# Substitutions in a minibinder against a TNT 1-94-like beta-barrel protein

The target is the Retrovirus-related Pol polyprotein from transposon TNT 1-94-like beta-barrel domain-containing protein of Aspergillus, possibly a single domain of it.

Target sequence: MAEVHGRRDPKVHKKTGSHSHSQASTPTPSHHRRHKANARAGSHKYNRCWDWIVVSGNCHYAKNRSTFTSYRRAPGKIGRSRVLGIGTVELQVQRGPRDHRSNKLVLEDVWHMPDARCNGLSVSKYTETNQPLSVKSEGAHVEAKSDRDGEAVWFGDAYCGCPRVVLIGDPKGDSYLRDGQMYMLSVVALPEELDKLRSRVRQW

Starting binder sequence: MNKELFLFQIKHFVSPEDYPLFRKLQKAVENGNIEDFIKAIEELIEYGEKRESEDSEQVIRFLKYLLKELKEERR

Predicted structure:
Amino acid sequence: MAEVHGRRDPKVHKKTGSHSHSQASTPTPSHHRRHKANARAGSHKYNRCWDWIVVSGNCHYAKNRSTFTSYRRAPGKIGRSRVLGIGTVELQVQRGPRDHRSNKLVLEDVWHMPDARCNGLSVSKYTETNQPLSVKSEGAHVEAKSDRDGEAVWFGDAYCGCPRVVLIGDPKGDSYLRDGQMYMLSVVALPEELDKLRSRVRQW
Amino acid sequence: MNKELFLFQIKHFVSPEDYPLFRKLQKAVENGNIEDFIKAIEELIEYGEKRESEDSEQVIRFLKYLLKELKEERR
Repeated sequence: MAEVHGRRDPKVHKKTGSHSHSQASTPTPSHHRRHKANARAGSHKYNRCWDWIVVSGNCHYAKNRSTFTSYRRAPGKIGRSRVLGIGTVELQVQRGPRDHRSNKLVLEDVWHMPDARCNGLSVSKYTETNQPLSVKSEGAHVEAKSDRDGEAVWFGDAYCGCPRVVLIGDPKGDSYLRDGQMYMLSVVALPEELDKLRSRVRQW
Repeated sequence: MNKELFLFQIKHFVSPEDYPLFRKLQKAVENGNIEDFIKAIEELIEYGEKRESEDSEQVIRFLKYLLKELKEERR
């Protein structure tokens, strides 16, 4: 509720702590409210993570609930990692480094893992559920082409040493990857873990 | 499985000073020798079990899963 501003948002007007010097020396003080507007305009609290890293393992995963286009609760764990749900994620991606056409990826069975450092796009899972791929890798640069027609599907470019999927529009949000750090971002779910998680998926 | 992506992901698990261990895995994957691959995986599991890091359990778990698959393929 505090984040929602209650009923009357502009009531923040009562605050006086923003009498900074922003226009004190030259212009008139009609500028006094910029501090509050700037603080609110920033809204830097919780932005979605837009880092989709190309991973091994058998699971897609996403950090934020807001990323899912469809979602079902599925509380549990994969290993020691917390899982809250499962759903579908749709991504608008650039097809290749020299192919600026967009492509819509529909990722099925994406696990909601809020403690993850990023989102994961599993090559194996994608190949299983979407289409066979030929994947060319060179360090953190990864290119995926459809085996069916040879067309570029998506690609990853280096970000903090990891192959990050290039999304249309280059959306900005929170990022928890740091340059110079080493991460193991692949997730493997065991059959018994999947059985347990799926038995907890609630249906209406 | 995409061999290059797999090797890339495992590479960050091994500290630079222990890189010969990673190279052993890399060679086994490139040569297609299942016995060498199994042995390299087993050594990486031991390596991870001796280290205390936030990601060790996840990596060990992945390697054990892969090891099981490789041993079944060998038979």

All structures and binding effects here come from computation, not from measurement.

## Step 1: E57W and R61F

Is the E57W/R61F variant predicted to bind more strongly than the starting design?

Result: No, much more weakly. In the binder's fourth helix, E57 forms a salt bridge with target R80, while R61 pairs with target E193 and hydrogen-bonds to the backbone of target V188. Aromatic rings cannot replace those charge pairs, which may explain why the variant has no reliable placement on the target.

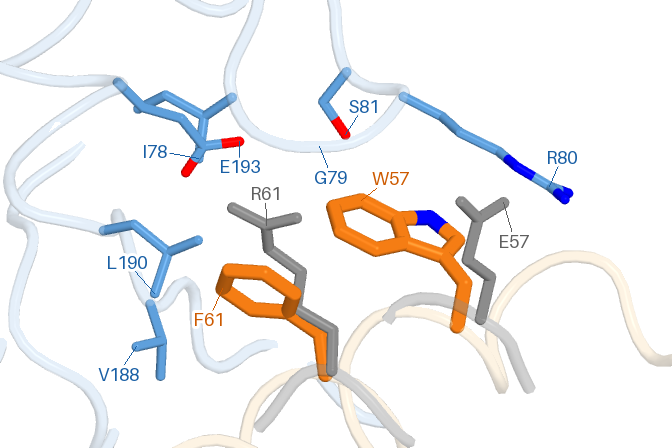
E57W and R61F near target R80, V188 and E193, with old side chains gray, new ones orange and target residues blue. Dashes in these pictures mark polar contacts in a single prediction; the text follows the consensus of the predictions, so the two can differ.

## Step 2: N2M and R61F

Do N2M and R61F reduce the binder's predicted affinity?

Result: Yes, it seems to fall sharply. N2, in the binder's opening loop, hydrogen-bonds to the backbone of target V135, and methionine lacks its amide side chain. Again the binding mode is uncertain. Losing R61 is a plausible shared cause, though neither step tests it alone.

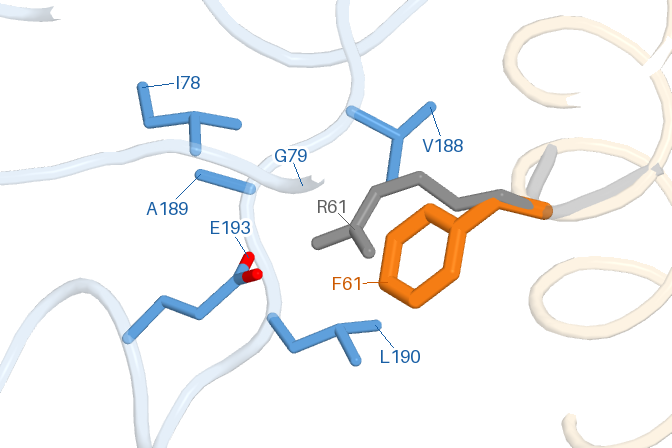
R61F, with the variant overlaid on the earlier pose, near target V188, L190 and E193.

## Step 3: I10A and K11L

Briefly: I10A with K11L, and predicted binding?

Result: No real effect. Neither of these first-helix residues makes lasting contact beforehand, and the new leucine only grazes target V4 and M182. The binder shifts, gaining a salt bridge from its E54 to target R80 but losing contact between its L5 and target V55. Such changes may cancel out, and the starting design stays.

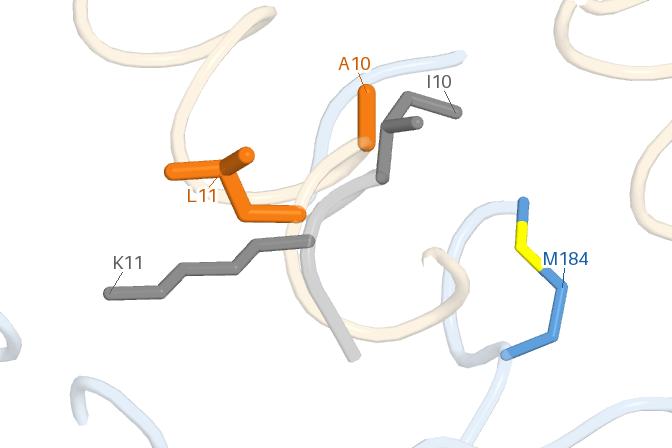
I10A and K11L, with target M184.

## Step 4: H12F and Q58T

Is the H12F/Q58T variant a stronger predicted binder than the running best?

Result: No, about equivalent. Binder H12, in the first helix, rests against target M182, which phenylalanine only brushes. In the fourth helix, threonine sits more closely against target M184 than Q58 does. The binder shifts, and its L5 leaves target V54 and V55. The trade apparently offers no advantage, and neither substitution is kept.

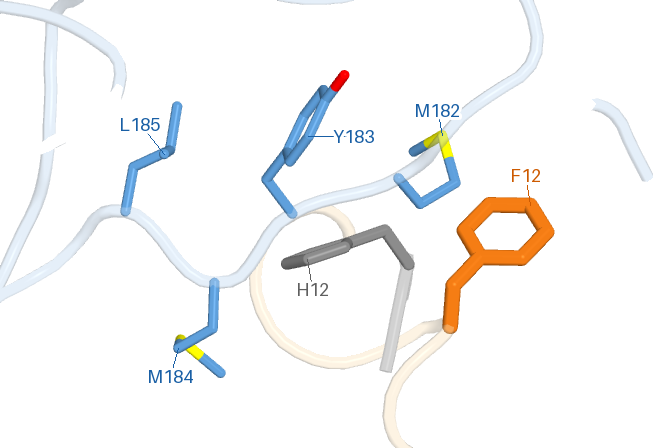
H12F beside target M182, Y183 and M184.

## Step 5: Q9E and E30K

Do Q9E and E30K lower the expected affinity?

Result: No, it seems to rise greatly. Binder Q9, in the first helix, hydrogen-bonds to the backbone of target V54. Glutamate instead lies against target V55 and S56, bonding to the backbone of S56 and the side chains of S56 and S186. A carboxylate accepts hydrogen bonds well from serine hydroxyls and backbone amides.

Binder position 30, in the second helix, stays off the interface, so Q9E is the likelier cause, although it is not isolated. Both substitutions enter the running best.

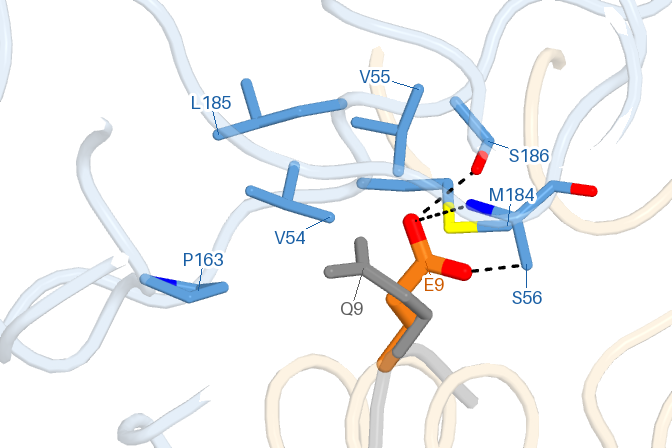
Q9E among target V54, V55, S56 and S186.

## Step 6: L5E and H12L

Briefly: what do L5E and H12L do to modelled binding?

Result: They impair it severely. Binder L5, in the first helix, covers target V54, V55 and S56, whereas glutamate makes no stable contact, probably because charge suits the valines poorly. Leucine at binder position 12 gives up histidine's contacts with target G161 and M182 and just reaches P163. The binder moves, and its E9 loses hydrogen bonds to target S56 and S186.

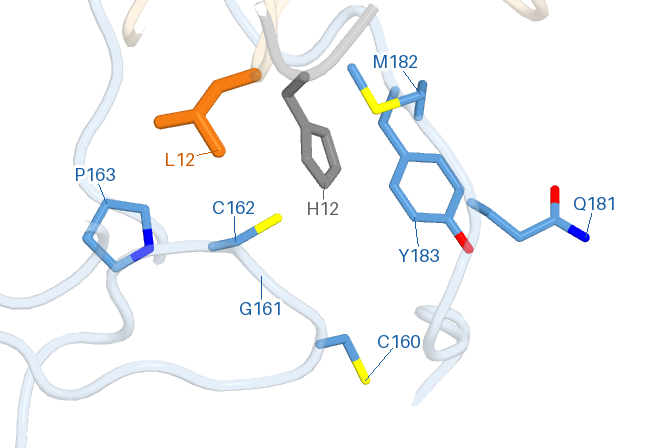
H12L near target G161, P163 and M182.

## Step 7: L5V and R61G

Is the L5V/R61G variant expected to bind more strongly than the running best?

Result: No, far more weakly. Valine at binder position 5 still meets target V54, V55 and S56. Glycine, however, loses R61's salt bridge to target E193, its hydrogen bond to V188 and its contact with L190, and may also loosen the helix. The contacts point mainly to R61G, without clearing L5V.

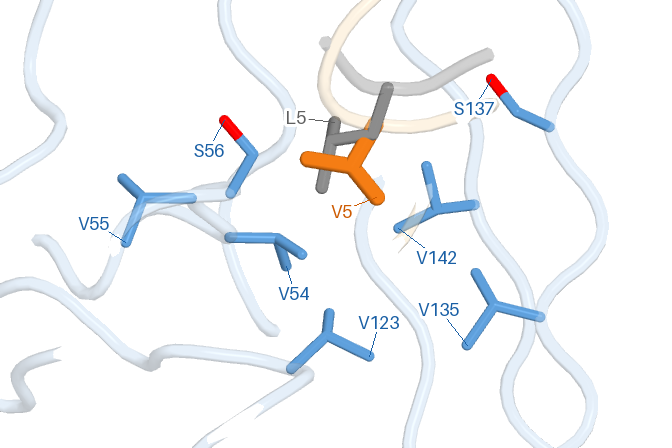
L5V against target V54, V55 and S56.

## Step 8: E4V and F8L

Do E4V and F8L reduce the computed affinity?

Result: Yes, it seems to drop steeply. Both lie in the binder's first helix. Valine sits closer against target S137 than E4 does, and leucine keeps F8's contacts with target G139 and A140 while adding P163. These contacts do not explain the drop, though binder L5 also slips off target V55 and S56.

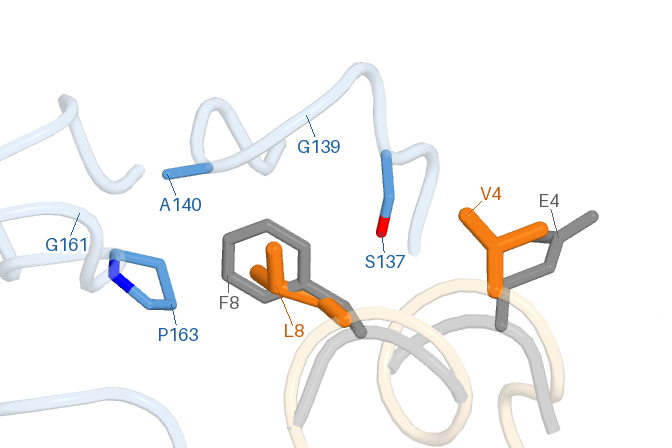
E4V and F8L near target S137, G139, A140 and P163.

## Step 9: F8E and H12P

Briefly: F8E with H12P, and predicted binding?

Result: The pair impairs it. Glutamate at binder position 8 keeps target G139 but loses A140, while proline at 12 keeps target M182 but loses G161. A flat ring may cover the small loop residues better than either glutamate or leucine. Proline could also distort the first helix, so the cause remains open.

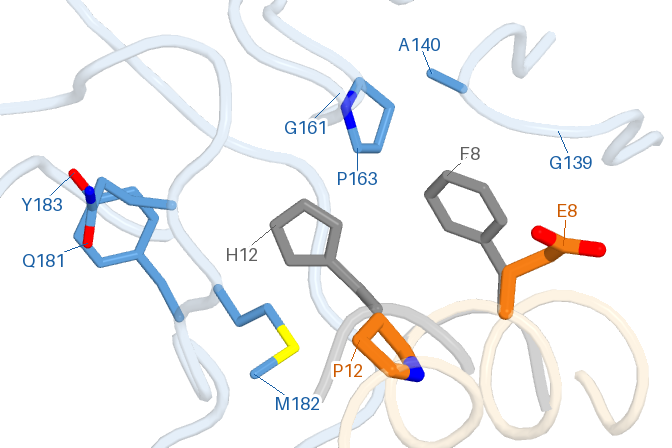
F8E and H12P near target G139, A140, G161 and M182.

## Step 10: L5N and E57D

Is the L5N/E57D variant a stronger predicted binder than the running best?

Result: No, a much weaker one, with no dependable binding position. Asparagine is polar, whereas binder L5 offers a hydrophobic surface to target V54 and V55. Aspartate keeps the charge of binder E57 but is shorter, and might reach target R80 less easily. Either could be responsible.

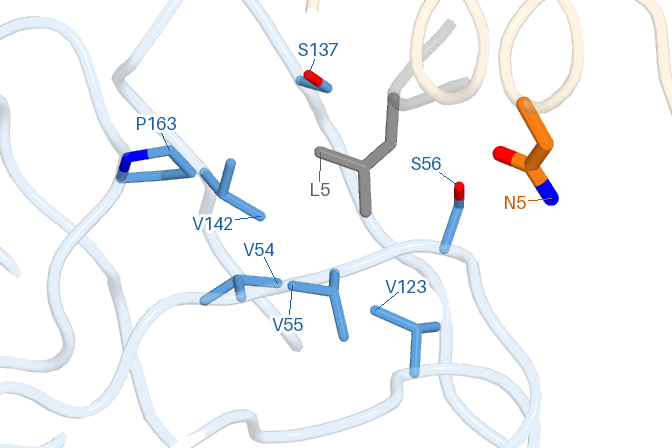
L5N, with the variant overlaid on the earlier pose, near target V54, V55 and S56.

## Step 11: E9N and R61H

Do E9N and R61H lower the modelled affinity?

Result: Yes, it seems to decrease greatly, and the binder's placement becomes uncertain. Asparagine is shorter than binder E9 and lacks the carboxylate that engages target S56 and S186. Histidine, short and mostly neutral, probably cannot link target V188 and E193 as binder R61 does.

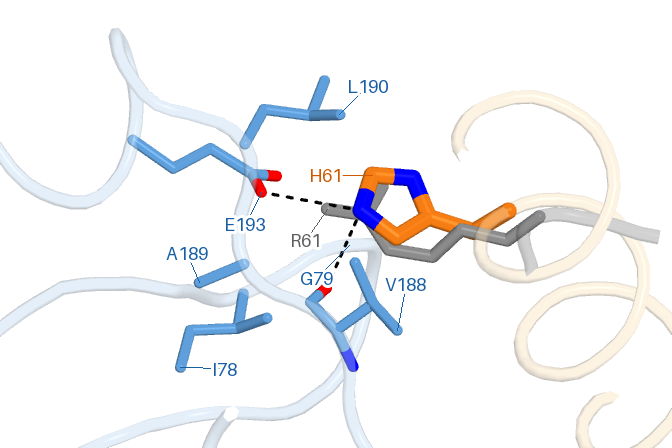
R61H near target V188, L190 and E193.

## Step 12: L5K and E57A

Briefly: how do L5K and E57A affect expected binding?

Result: They impair it heavily, leaving no trustworthy model of the complex. Lysine brings charge to the binder position facing target V54 and V55, and alanine cannot form binder E57's salt bridge with target R80. As in step 10, the two effects cannot be separated.

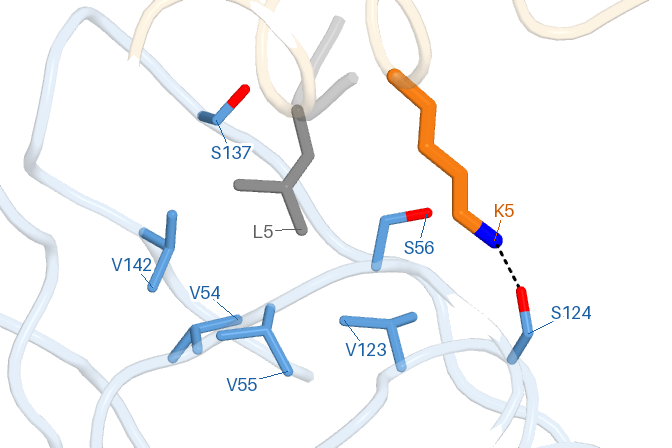
L5K near target V54, V55 and S56.

## Step 13: M1L and D55N

Is the M1L/D55N variant predicted to bind more strongly than the running best?

Result: Yes, more strongly. Binder D55, in the fourth helix, only skims target M182 and M184. Asparagine hydrogen-bonds to the backbone of M182 and settles against M184. Its amide can donate a hydrogen bond, which charged aspartate cannot, and neutrality may suit these methionines.

The binder's first residue grazes target S56 both before and after, so D55N is the more probable contributor. Both substitutions are carried forward.

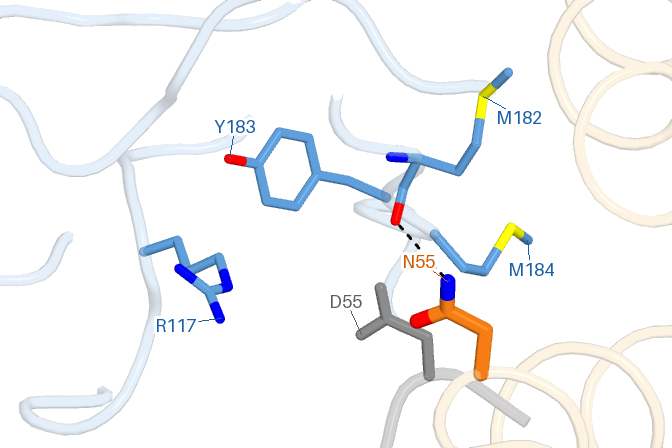
D55N beside target M182, Y183 and M184.

## Step 14: F62L and E73L

Do F62L and E73L reduce the predicted affinity?

Result: Yes, it seems to decrease. From the binder's fourth helix, F62 spans target S56, G57, M184, S186 and V188. Leucine loses G57 and S186, suggesting that it is too small for this patch. Binder position 73, near the end of that helix, stays clear of the target in both forms.

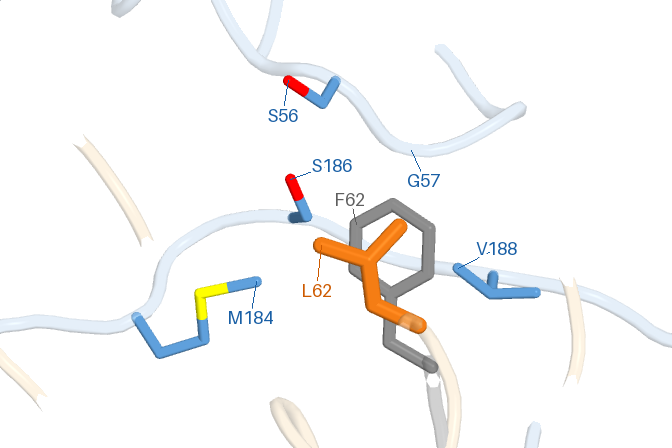
F62L among target S56, G57, M184, S186 and V188.

## Step 15: L25M and Y65W

Briefly: L25M with Y65W, and computed binding?

Result: Essentially no effect. Binder Y65, in the fourth helix, lies on target V188 and L190. Tryptophan keeps V188 and trades L190 for G57, N58 and S124, so this site appears to accept either ring. Binder position 25, in the second helix, has no sustained target contact. The running best is unchanged.

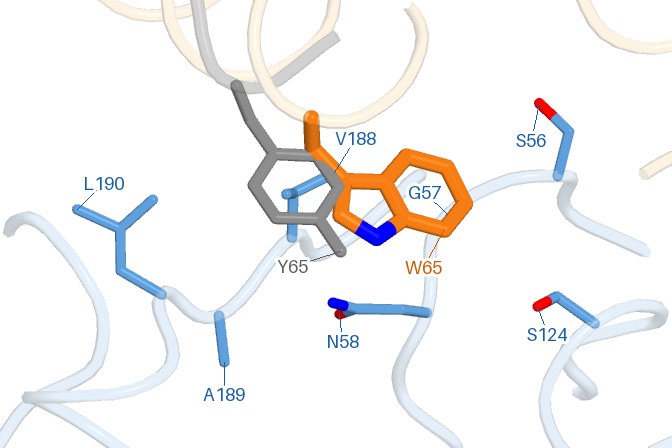
Y65W near target G57, N58, S124, V188 and L190.

## Step 16: F6Y and F62V

Is the F6Y/F62V variant expected to be a stronger binder than the running best?

Result: No, much weaker. Tyrosine in the binder's first helix leans more closely on target S56 than F6 does, but valine at 62 retains only target M184. Together with step 14, this suggests that shrinking F62 is increasingly costly, although the accompanying substitutions differ.

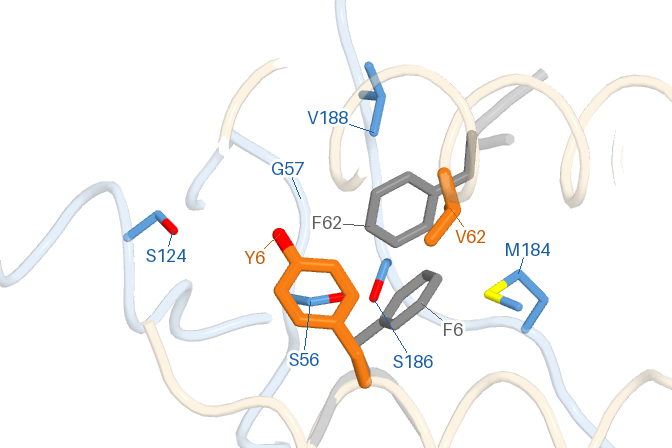
F6Y and F62V near target S56, G57, M184 and V188.

## The best design

The design from step 13 is the best overall. It carries M1L, Q9E, E30K and D55N, has a confidently modelled interface, and is predicted to bind far better than the start.

Final binder sequence: LNKELFLFEIKHFVSPEDYPLFRKLQKAVKNGNIEDFIKAIEELIEYGEKRESENSEQVIRFLKYLLKELKEERR

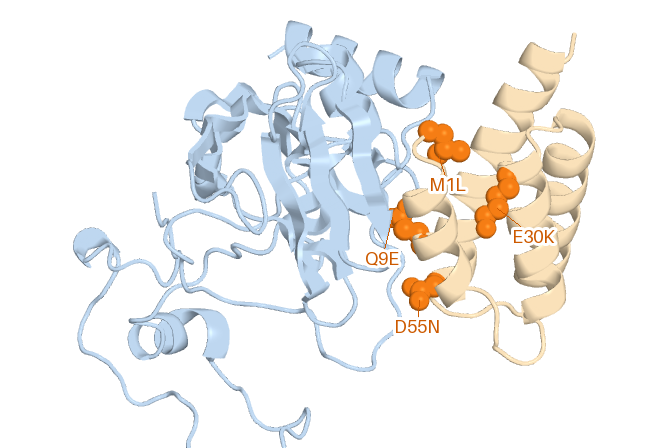
The whole final complex, with the target pale blue, the binder pale orange and side chains that differ from the start as orange spheres.

## What this target wants from a binder

The predictions favor an interface carried by the binder's first and fourth helices, mixing hydrophobic cover with well-placed polar groups. Substitutions come in pairs throughout, so each preference is an inference.

In the first helix, they favor leucine at 5 against target V54 and V55, phenylalanine at 8 over target G139 and A140, and glutamate at 9 bonding to target S56 and S186. Binder H12 rests on target M182, though phenylalanine seems tolerable there. Just before this helix, binder N2 bonds to the backbone of target V135.

In the fourth helix, they favor asparagine at 55 for the backbone of target M182, glutamate at 57 for target R80, and arginine at 61 for target V188 and E193. Position 62 appears to need a large ring across the patch around target M184 and V188, while 65 takes tyrosine or tryptophan.

The predictions weigh against polar or charged residues at binder position 5, replacing the ring at 8, shortening or neutralizing E9 or E57, replacing R61, and shrinking F62. Extra contacts alone do not ensure better predicted binding, especially when existing ones are lost.